Fitting an antibody to a loop on an N-acetyltransferase

A lone aspartate, flanked by a histidine and a glycine, puts a negative charge in a short loop between two strands of the target, a RimJ/RimL family N-acetyltransferase from Chitinophagaceae. The binder was an antibody Fv, numbered here sequentially along each chain. Every structure and binding outcome below was computed, and nothing was measured at the bench.

The target sequence: MEIFASTPRLILREMIPADAPGMLALDGDPAVVQYVGGITISTLDEAREKIRFIRQQYASNRIGRWAVIEKSSNNFVGWAGLKLVTEPVHQQVNFYDVGYRFIPQYWGKGYATECAIASLKYGFEQLQPDYLYAWTDAGNAASAHVLTKVGFQLTDTFIHDGVPSNWFEISRVSWQSRIR

The starting Fv: VH: QVQLQQSDAELVKPGASVKISCKASGYISNLGVLHWVKQKPEQGLEWIGYIISYNGNTKYNEKFKGKATLTADKSSSTAYMQLNSLTSEDSAVYFCKMAGKEYWGQGTTLTVSS VL: DIVMTQSQKFMSTSLGNRVSVTCKASQNVYSKLAWFQQKPGQSPKTLIYSASNRHSGVPDRFTGSGSGTDFTLTINNVQSEDLAEYFCQQLDSLPLTFGGGTKLEIK

The two are predicted to dock like this:
């Protein structure tokens, strides 16, 4: 089980089959999936399938979303990190997307910000792209706030499968300037 | 469970204005992005526009600029569509729908009677 | 504006038969197309998203196919509850546009 990052309060590690109860608590909650298609899961088998999909990305792309573990409780609180997007989105292809989701009881603690910071550091230091990207449902103010706070710039808007969406970018140069 | 509840059917005279509401209930504290759609029996479905509920930003189908005005009240999780200068061509069923989701309002029938 | 054309406005069939509803886009919409079912007096209901993916709870006798500009909704083993109007909608660009609809009648 590989650890990708450690923050003051969180461990970001390889997602494993044992995380299925946590994944069900996460993606089984309508509030969590509101801005990402609105489709919940209801069984452990569905949660295992989502974990299998993420683990296939580790094998195929050498990167994928990480389990987020709260240090104080050892609880699974959500997922975060980088994904290689191989399909075209907003005129980009083969780019790294920064993303995160948290079980609602852990909202409002600044965990999304901690994970986004850690994801930028890992991405620029280990994967070394010129840019990192994110996009959000245009109605998702909380996610836009987190992305802006950690240094992403809103550079465009677009329609993603009928959903008005915001496109965010951060260059390696801009990121290096911020951490100095 | 999210529900979108629209205001009741309206019967109005030509030249009037009407304001149709769409209220979200359940676990969602805001509407996100909300689409509005017009349906006439013989002309099918037309997209009117959307509103981003938290900041009020809108995008309109060019056909509906000046006809429709979209607003939202974050505190009540309610969006509104005002239709102005009504004619018989505005008689239709109007739906609200959350973007990227399968939550449609039940529809509001507007009848503009001369 | 992207024009979505459903060339057949009405279709009539018998229980158990197979029907195909077609939809053509005036330009490439990739796979960004949904199919909706609307029964009289009801809101539309999503059957198919992303051209070929069934929405949760939709029977597998409904299948979507196609990409680019030509799309098909196929209903196998038509049931009495399939009496409805069927619409396509492109989700690629604004304004979002719908096909004119196809009313399925069951004898």

The starting design had no reliably predicted position on the target. A script chose the mutations, and each variant was built from and compared with the reference, meaning the best design up to that point.

Variant 1. Four mutations came together: heavy-chain H35F, Y50I and Y54F, and light-chain L94I. None of the old residues had a known partner, since the reference had no settled pose. The set was expected to hurt binding and was dropped. The variant could not be placed with confidence either, and no single mutation could be blamed.

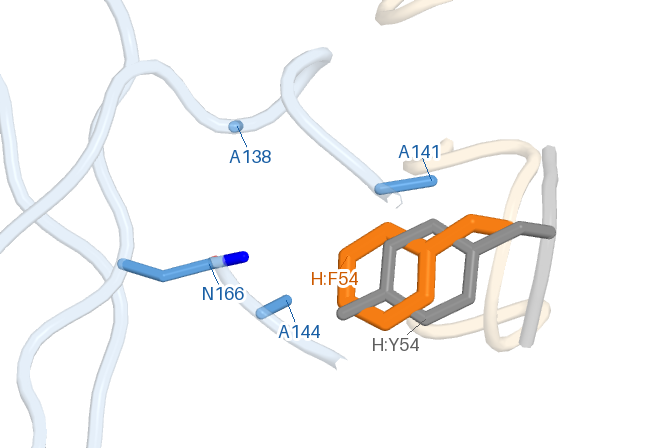
Heavy-chain Y54F near target A138, A141, A144 and N166, with the old binder overlaid on the new pose, the old side chain gray, the new one orange and target residues blue. Dashes in these pictures mark polar contacts in a single prediction; the description keeps to bonds found in a majority of the models.

Variant 2. Heavy-chain Y54L exchanged a CDR-H2 tyrosine, still without defined contacts, for a smaller aliphatic side chain. This was expected to hurt. The pose remained uncertain, leaving no contacts to explain why.

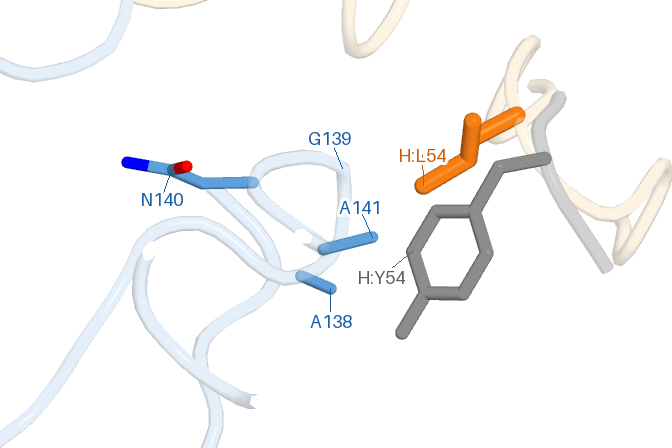
Heavy-chain Y54L with target A138, G139, N140 and A141.

Variant 3. Heavy-chain Y50A cut another CDR-H2 tyrosine, also with no assigned partner, back to a methyl group. The prediction was that it would hurt. Removing a ring gives up considerable packing surface, but without a dependable pose that explanation was only a guess.

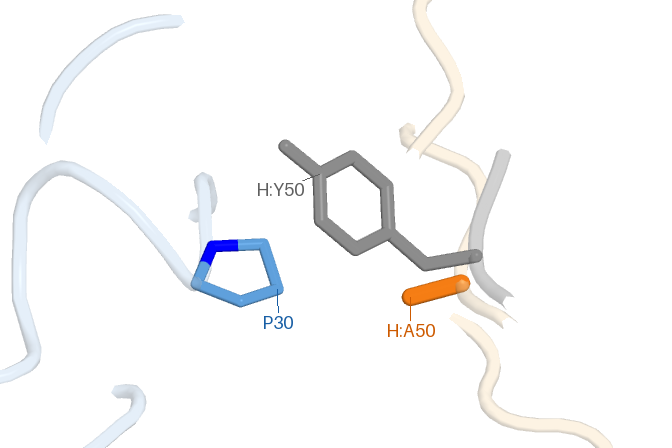
Heavy-chain Y50A and target P30, with the old binder overlaid on the new pose.

Variant 4. Heavy-chain V33T replaced one methyl of a CDR-H1 valine with a hydroxyl, at a position whose contacts were so far unknown. It was expected to help, and the variant became the reference. A confident pose emerged, with T33 resting against target P164. Threonine keeps valine's branched shape, so it may have fitted the proline while better suiting the polar backbone nearby.

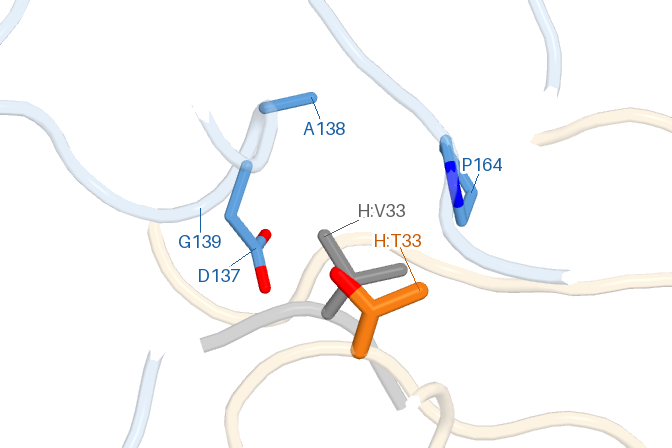
Heavy-chain V33T with target D137, A138, G139 and P164.

Variant 5. Heavy-chain Y27F removed the hydroxyl from a CDR-H1 tyrosine that lay against target P30. The loss was expected to hurt, so tyrosine stayed. F27 still met P30, and the light chain even gained contacts, H55 with target I39 and L96 with target G162. Those changes did not explain the decline, which suggested that the hydroxyl had a role of its own.

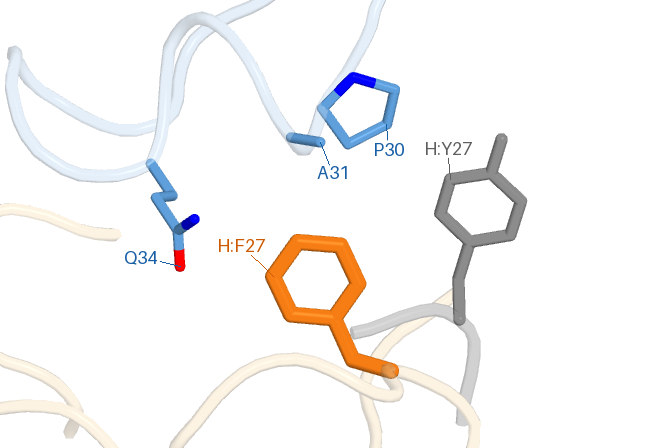
Heavy-chain Y27F with target P30, A31 and Q34.

Variant 6. In CDR-H3, heavy-chain K101H put a compact ring in place of a lysine that leaned on target Q34. This mutation was expected to help and was carried forward. H101 only grazed target G37, while light-chain L96 picked up target G162. Such sparse contacts explained little, though a flat, less flexible side chain may suit the exposed backbone of a glycine-rich loop better than a long, charged one.

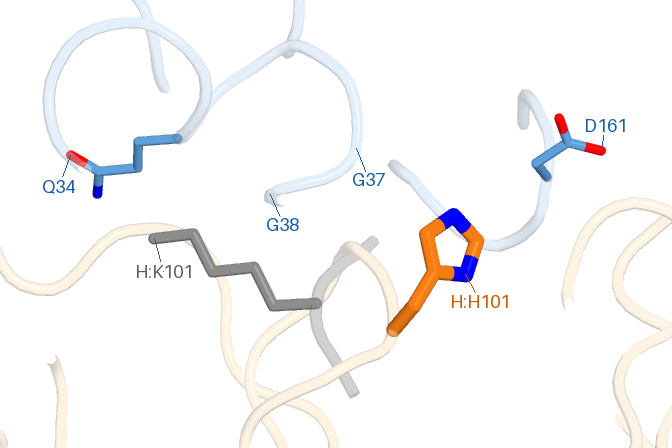
Heavy-chain K101H with target Q34, G37, G38 and D161.

Variant 7. Heavy-chain A99L enlarged a CDR-H3 alanine that lightly brushed target G162 and V163. It was expected to hurt badly. The confident pose disappeared, probably because there was too little room for leucine where the target loop approached CDR-H3.

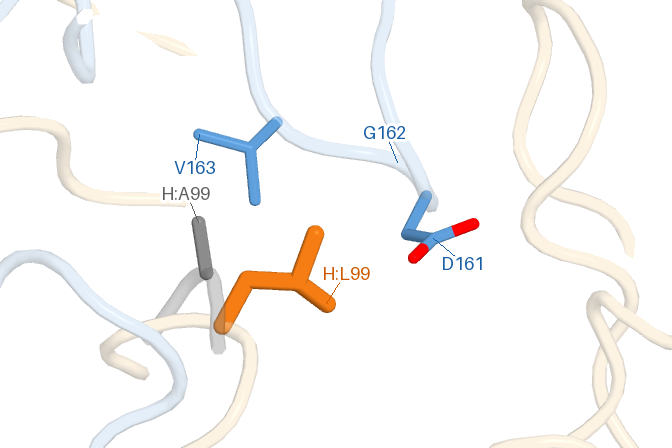
Heavy-chain A99L with target D161, G162 and V163.

Variant 8. Heavy-chain Y50N introduced a small amide where the tyrosine now sat against target P164. This was expected to hurt a great deal, and the Fv could no longer be placed reliably. Aromatic rings pack well against proline. Neither asparagine nor the earlier alanine offered that broad face, a plausible reason for both results.

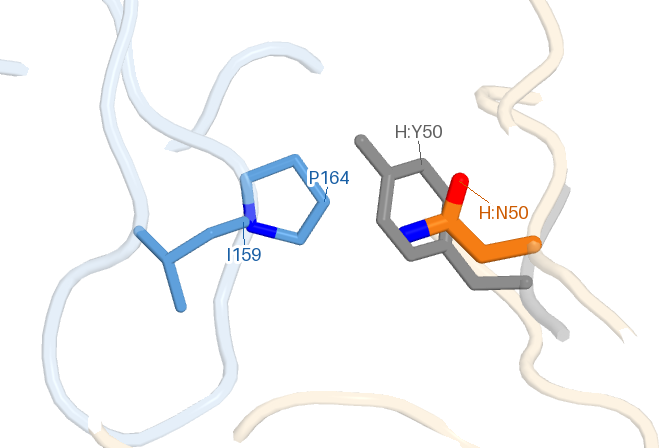
Heavy-chain Y50N with target I159 and P164.

Variant 9. Light-chain L91Y altered a CDR-L3 leucine that nestled against target D161 and G162 and shared a backbone hydrogen bond with G162. The variant was expected to hurt binding severely. No dependable pose remained. Backbone pairing needs a close approach, and the longer, rigid tyrosine may have held the two loops apart.

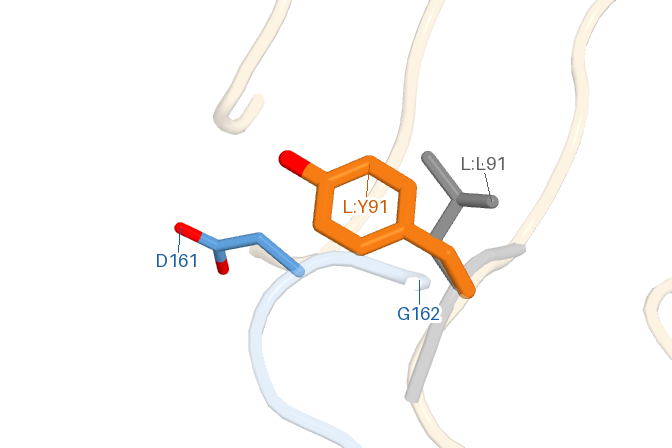
Light-chain L91Y with target D161 and G162.

Variant 10. Heavy-chain G100Y added a ring to a CDR-H3 glycine that just reached target G37, G38 and V163. The addition was expected to hurt and was not kept. Y100 did press against target V36, G37 and V163, but the pose shifted. Heavy-chain S29 gained contact with target P30 and hydrogen bonds to target G38. Meanwhile heavy-chain Y27 lost target P30, heavy-chain N30 lost its hydrogen bond to target Y35, and heavy-chain I52 left target A138. Making room for the ring apparently cost more than the new contacts returned.

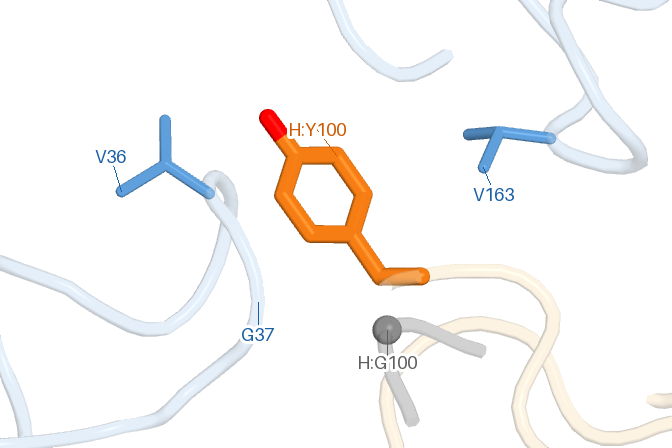
Heavy-chain G100Y with target V36, G37 and V163.

Variant 11. Light-chain L94P placed proline in CDR-L3, where leucine had made a hydrophobic contact with target I159. It was expected to hurt sharply, and the pose became uncertain. Proline has less reach and restricts the backbone, so it may have both abandoned I159 and distorted the loop carrying light-chain L91.

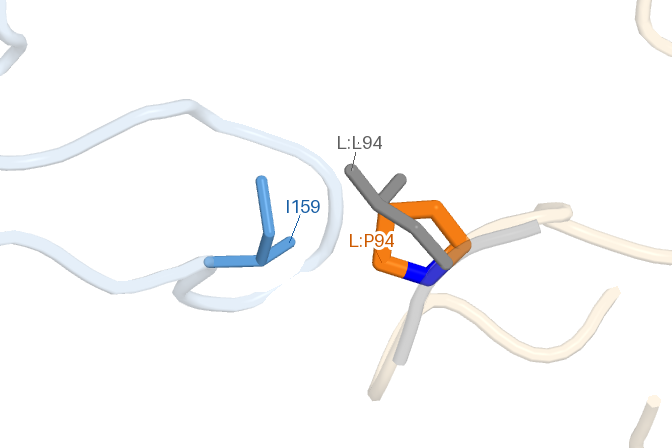
Light-chain L94P with target I159.

Variant 12. Light-chain K32H changed a CDR-L1 lysine that made glancing contact with target I159 and D161. The histidine was expected to help, and this became the new reference. H32 settled against D161, and light-chain S50 gained a hydrogen bond to the same aspartate, although light-chain L96 lost target G162. Lysine might seem the natural partner for an acid, but here a snug ring and a neighboring hydroxyl seemed to serve better than a loosely placed charge.

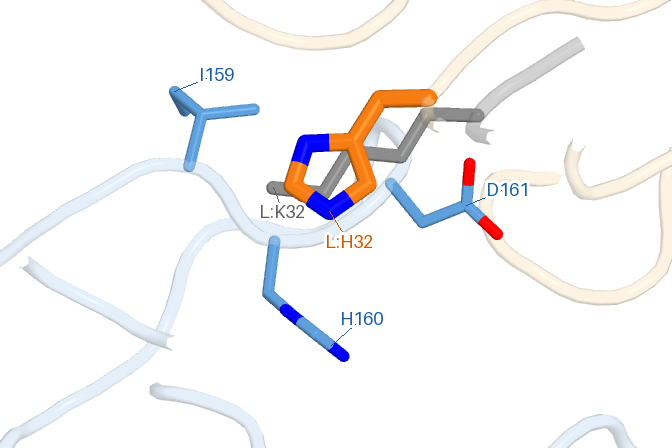
Light-chain K32H with target I159, H160 and D161.

Variant 13. Light-chain D92N neutralized a CDR-L3 aspartate at the fringe of target I159. It was expected to make little difference, so the reference stood. N92 kept the same faint contact, while heavy-chain Y54 lost its contact with target G139. The charge at this position seemed unimportant.

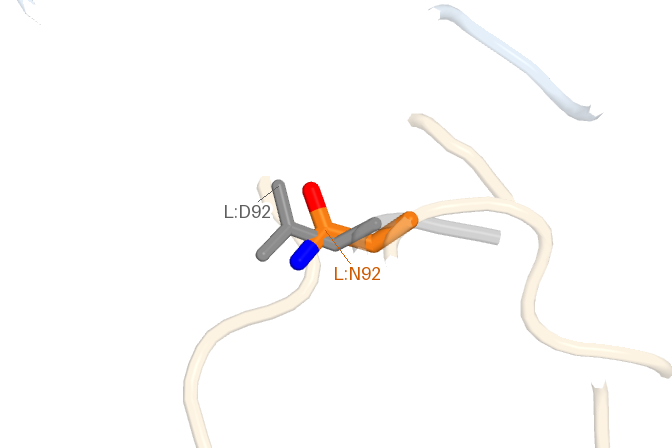
Light-chain D92N, with no target residue near enough to draw.

Variant 14. Heavy-chain E102R reversed the charge of a CDR-H3 residue with no lasting hold on the target. Predicted binding was about unchanged, and the mutation was left behind. R102 lay along target Q34, G37 and G38 and hydrogen-bonded to the Q34 backbone. However, heavy-chain H101, which by now made that bond in the reference, gave it up along with its G38 contact and bonded to target D161 instead. Arginine appeared mostly to take over its neighbor's job.

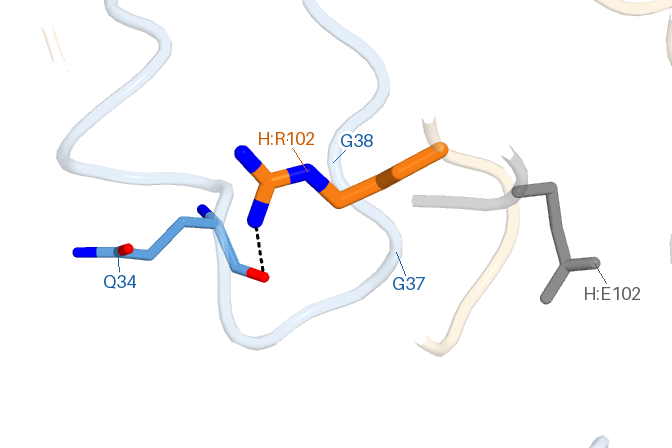
Heavy-chain E102R with target Q34, G37 and G38, the old binder overlaid on the new pose.

Variant 15. Light-chain S93Q lengthened a CDR-L3 serine that made no consistent target contact. It was expected neither to help nor to hurt, and was not adopted. Glutamine found no partner either, which probably explained the tie.

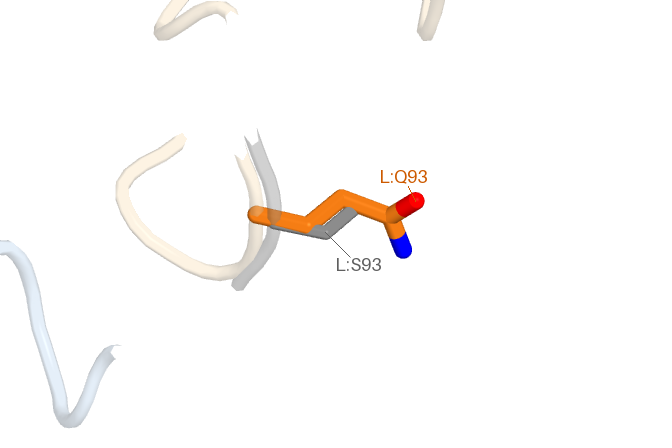
Light-chain S93Q, with no target residue within drawing range.

Variant 16. Heavy-chain I28T and Y54G were combined with light-chain D92N and S93Q. Beforehand, Y54 rested on target G139 and A141, D92 skimmed target I159, and I28 and S93 had no regular partners. Together the mutations were expected to help, and all four were kept. N92 still skimmed I159, while T28, G54 and Q93 held no persistent contacts, so the interface offered no clear explanation. The light-chain mutations had each been neutral alone, hinting at the heavy-chain pair, but no variant isolated either of those or excluded a joint effect.

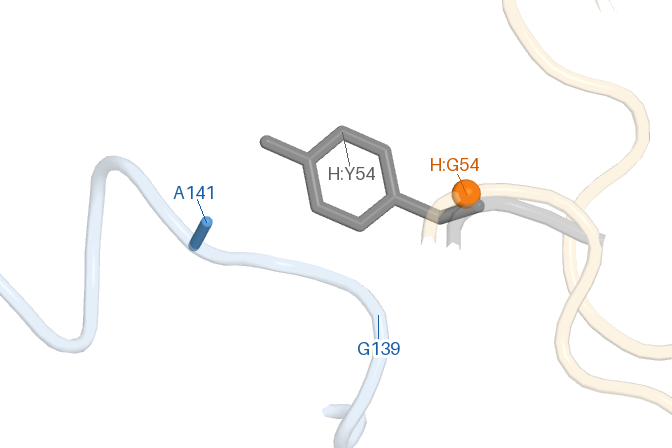
Heavy-chain Y54G with target G139 and A141.

Variant 16 was the best design overall, with a confidently modelled interface and far better predicted binding than the start. It carried heavy-chain I28T, V33T, Y54G and K101H, and light-chain K32H, D92N and S93Q.

Its sequence: VH: QVQLQQSDAELVKPGASVKISCKASGYTSNLGTLHWVKQKPEQGLEWIGYIISGNGNTKYNEKFKGKATLTADKSSSTAYMQLNSLTSEDSAVYFCKMAGHEYWGQGTTLTVSS VL: DIVMTQSQKFMSTSLGNRVSVTCKASQNVYSHLAWFQQKPGQSPKTLIYSASNRHSGVPDRFTGSGSGTDFTLTINNVQSEDLAEYFCQQLNQLPLTFGGGTKLEIK

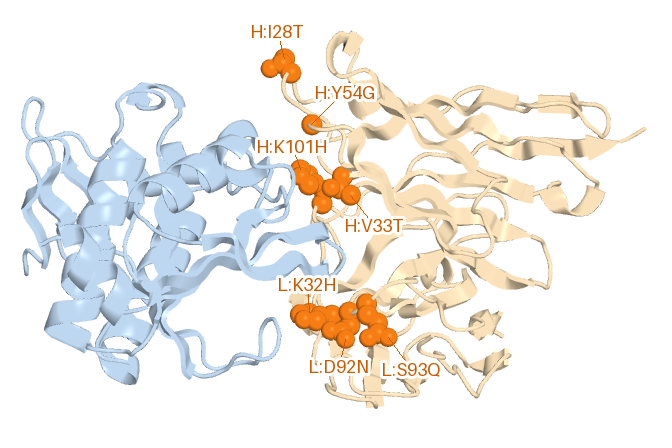
The final complex, with the target pale blue, the binder pale orange and side chains that differ from the start as orange spheres.

The predictions favored a close fit around the target stretch from I159 to P164. Target D161 was held by light-chain H32 and a hydrogen bond from light-chain S50. Leucine suited light-chain 91, whose backbone paired with target D161 and G162, and light-chain 94, which covered target I159. Heavy-chain H35 hydrogen-bonded to the target G162 backbone. At target P164, the favored partners were an aromatic ring at heavy-chain 50 and threonine at heavy-chain 33, joined by heavy-chain I52, which also reached target A138.

Across target P30 to I39, the models favored rings that could also hydrogen-bond to backbone. Heavy-chain Y27 lay on P30 and bonded to G38, perhaps explaining why phenylalanine fell short, while heavy-chain H101 bonded to Q34 and covered G37 and G38. Light-chain Y49 and Y30 added contacts with target I39 and P88, respectively, though neither was varied.

The predictions argued against bulk at heavy-chain 99 and 100 or light-chain 91, proline at light-chain 94, and stripping the ring from heavy-chain 50 or the hydroxyl from heavy-chain 27. Against this target, they favored side chains sized to let the loops meet closely, with polar groups placed to reach D161 and the exposed backbone.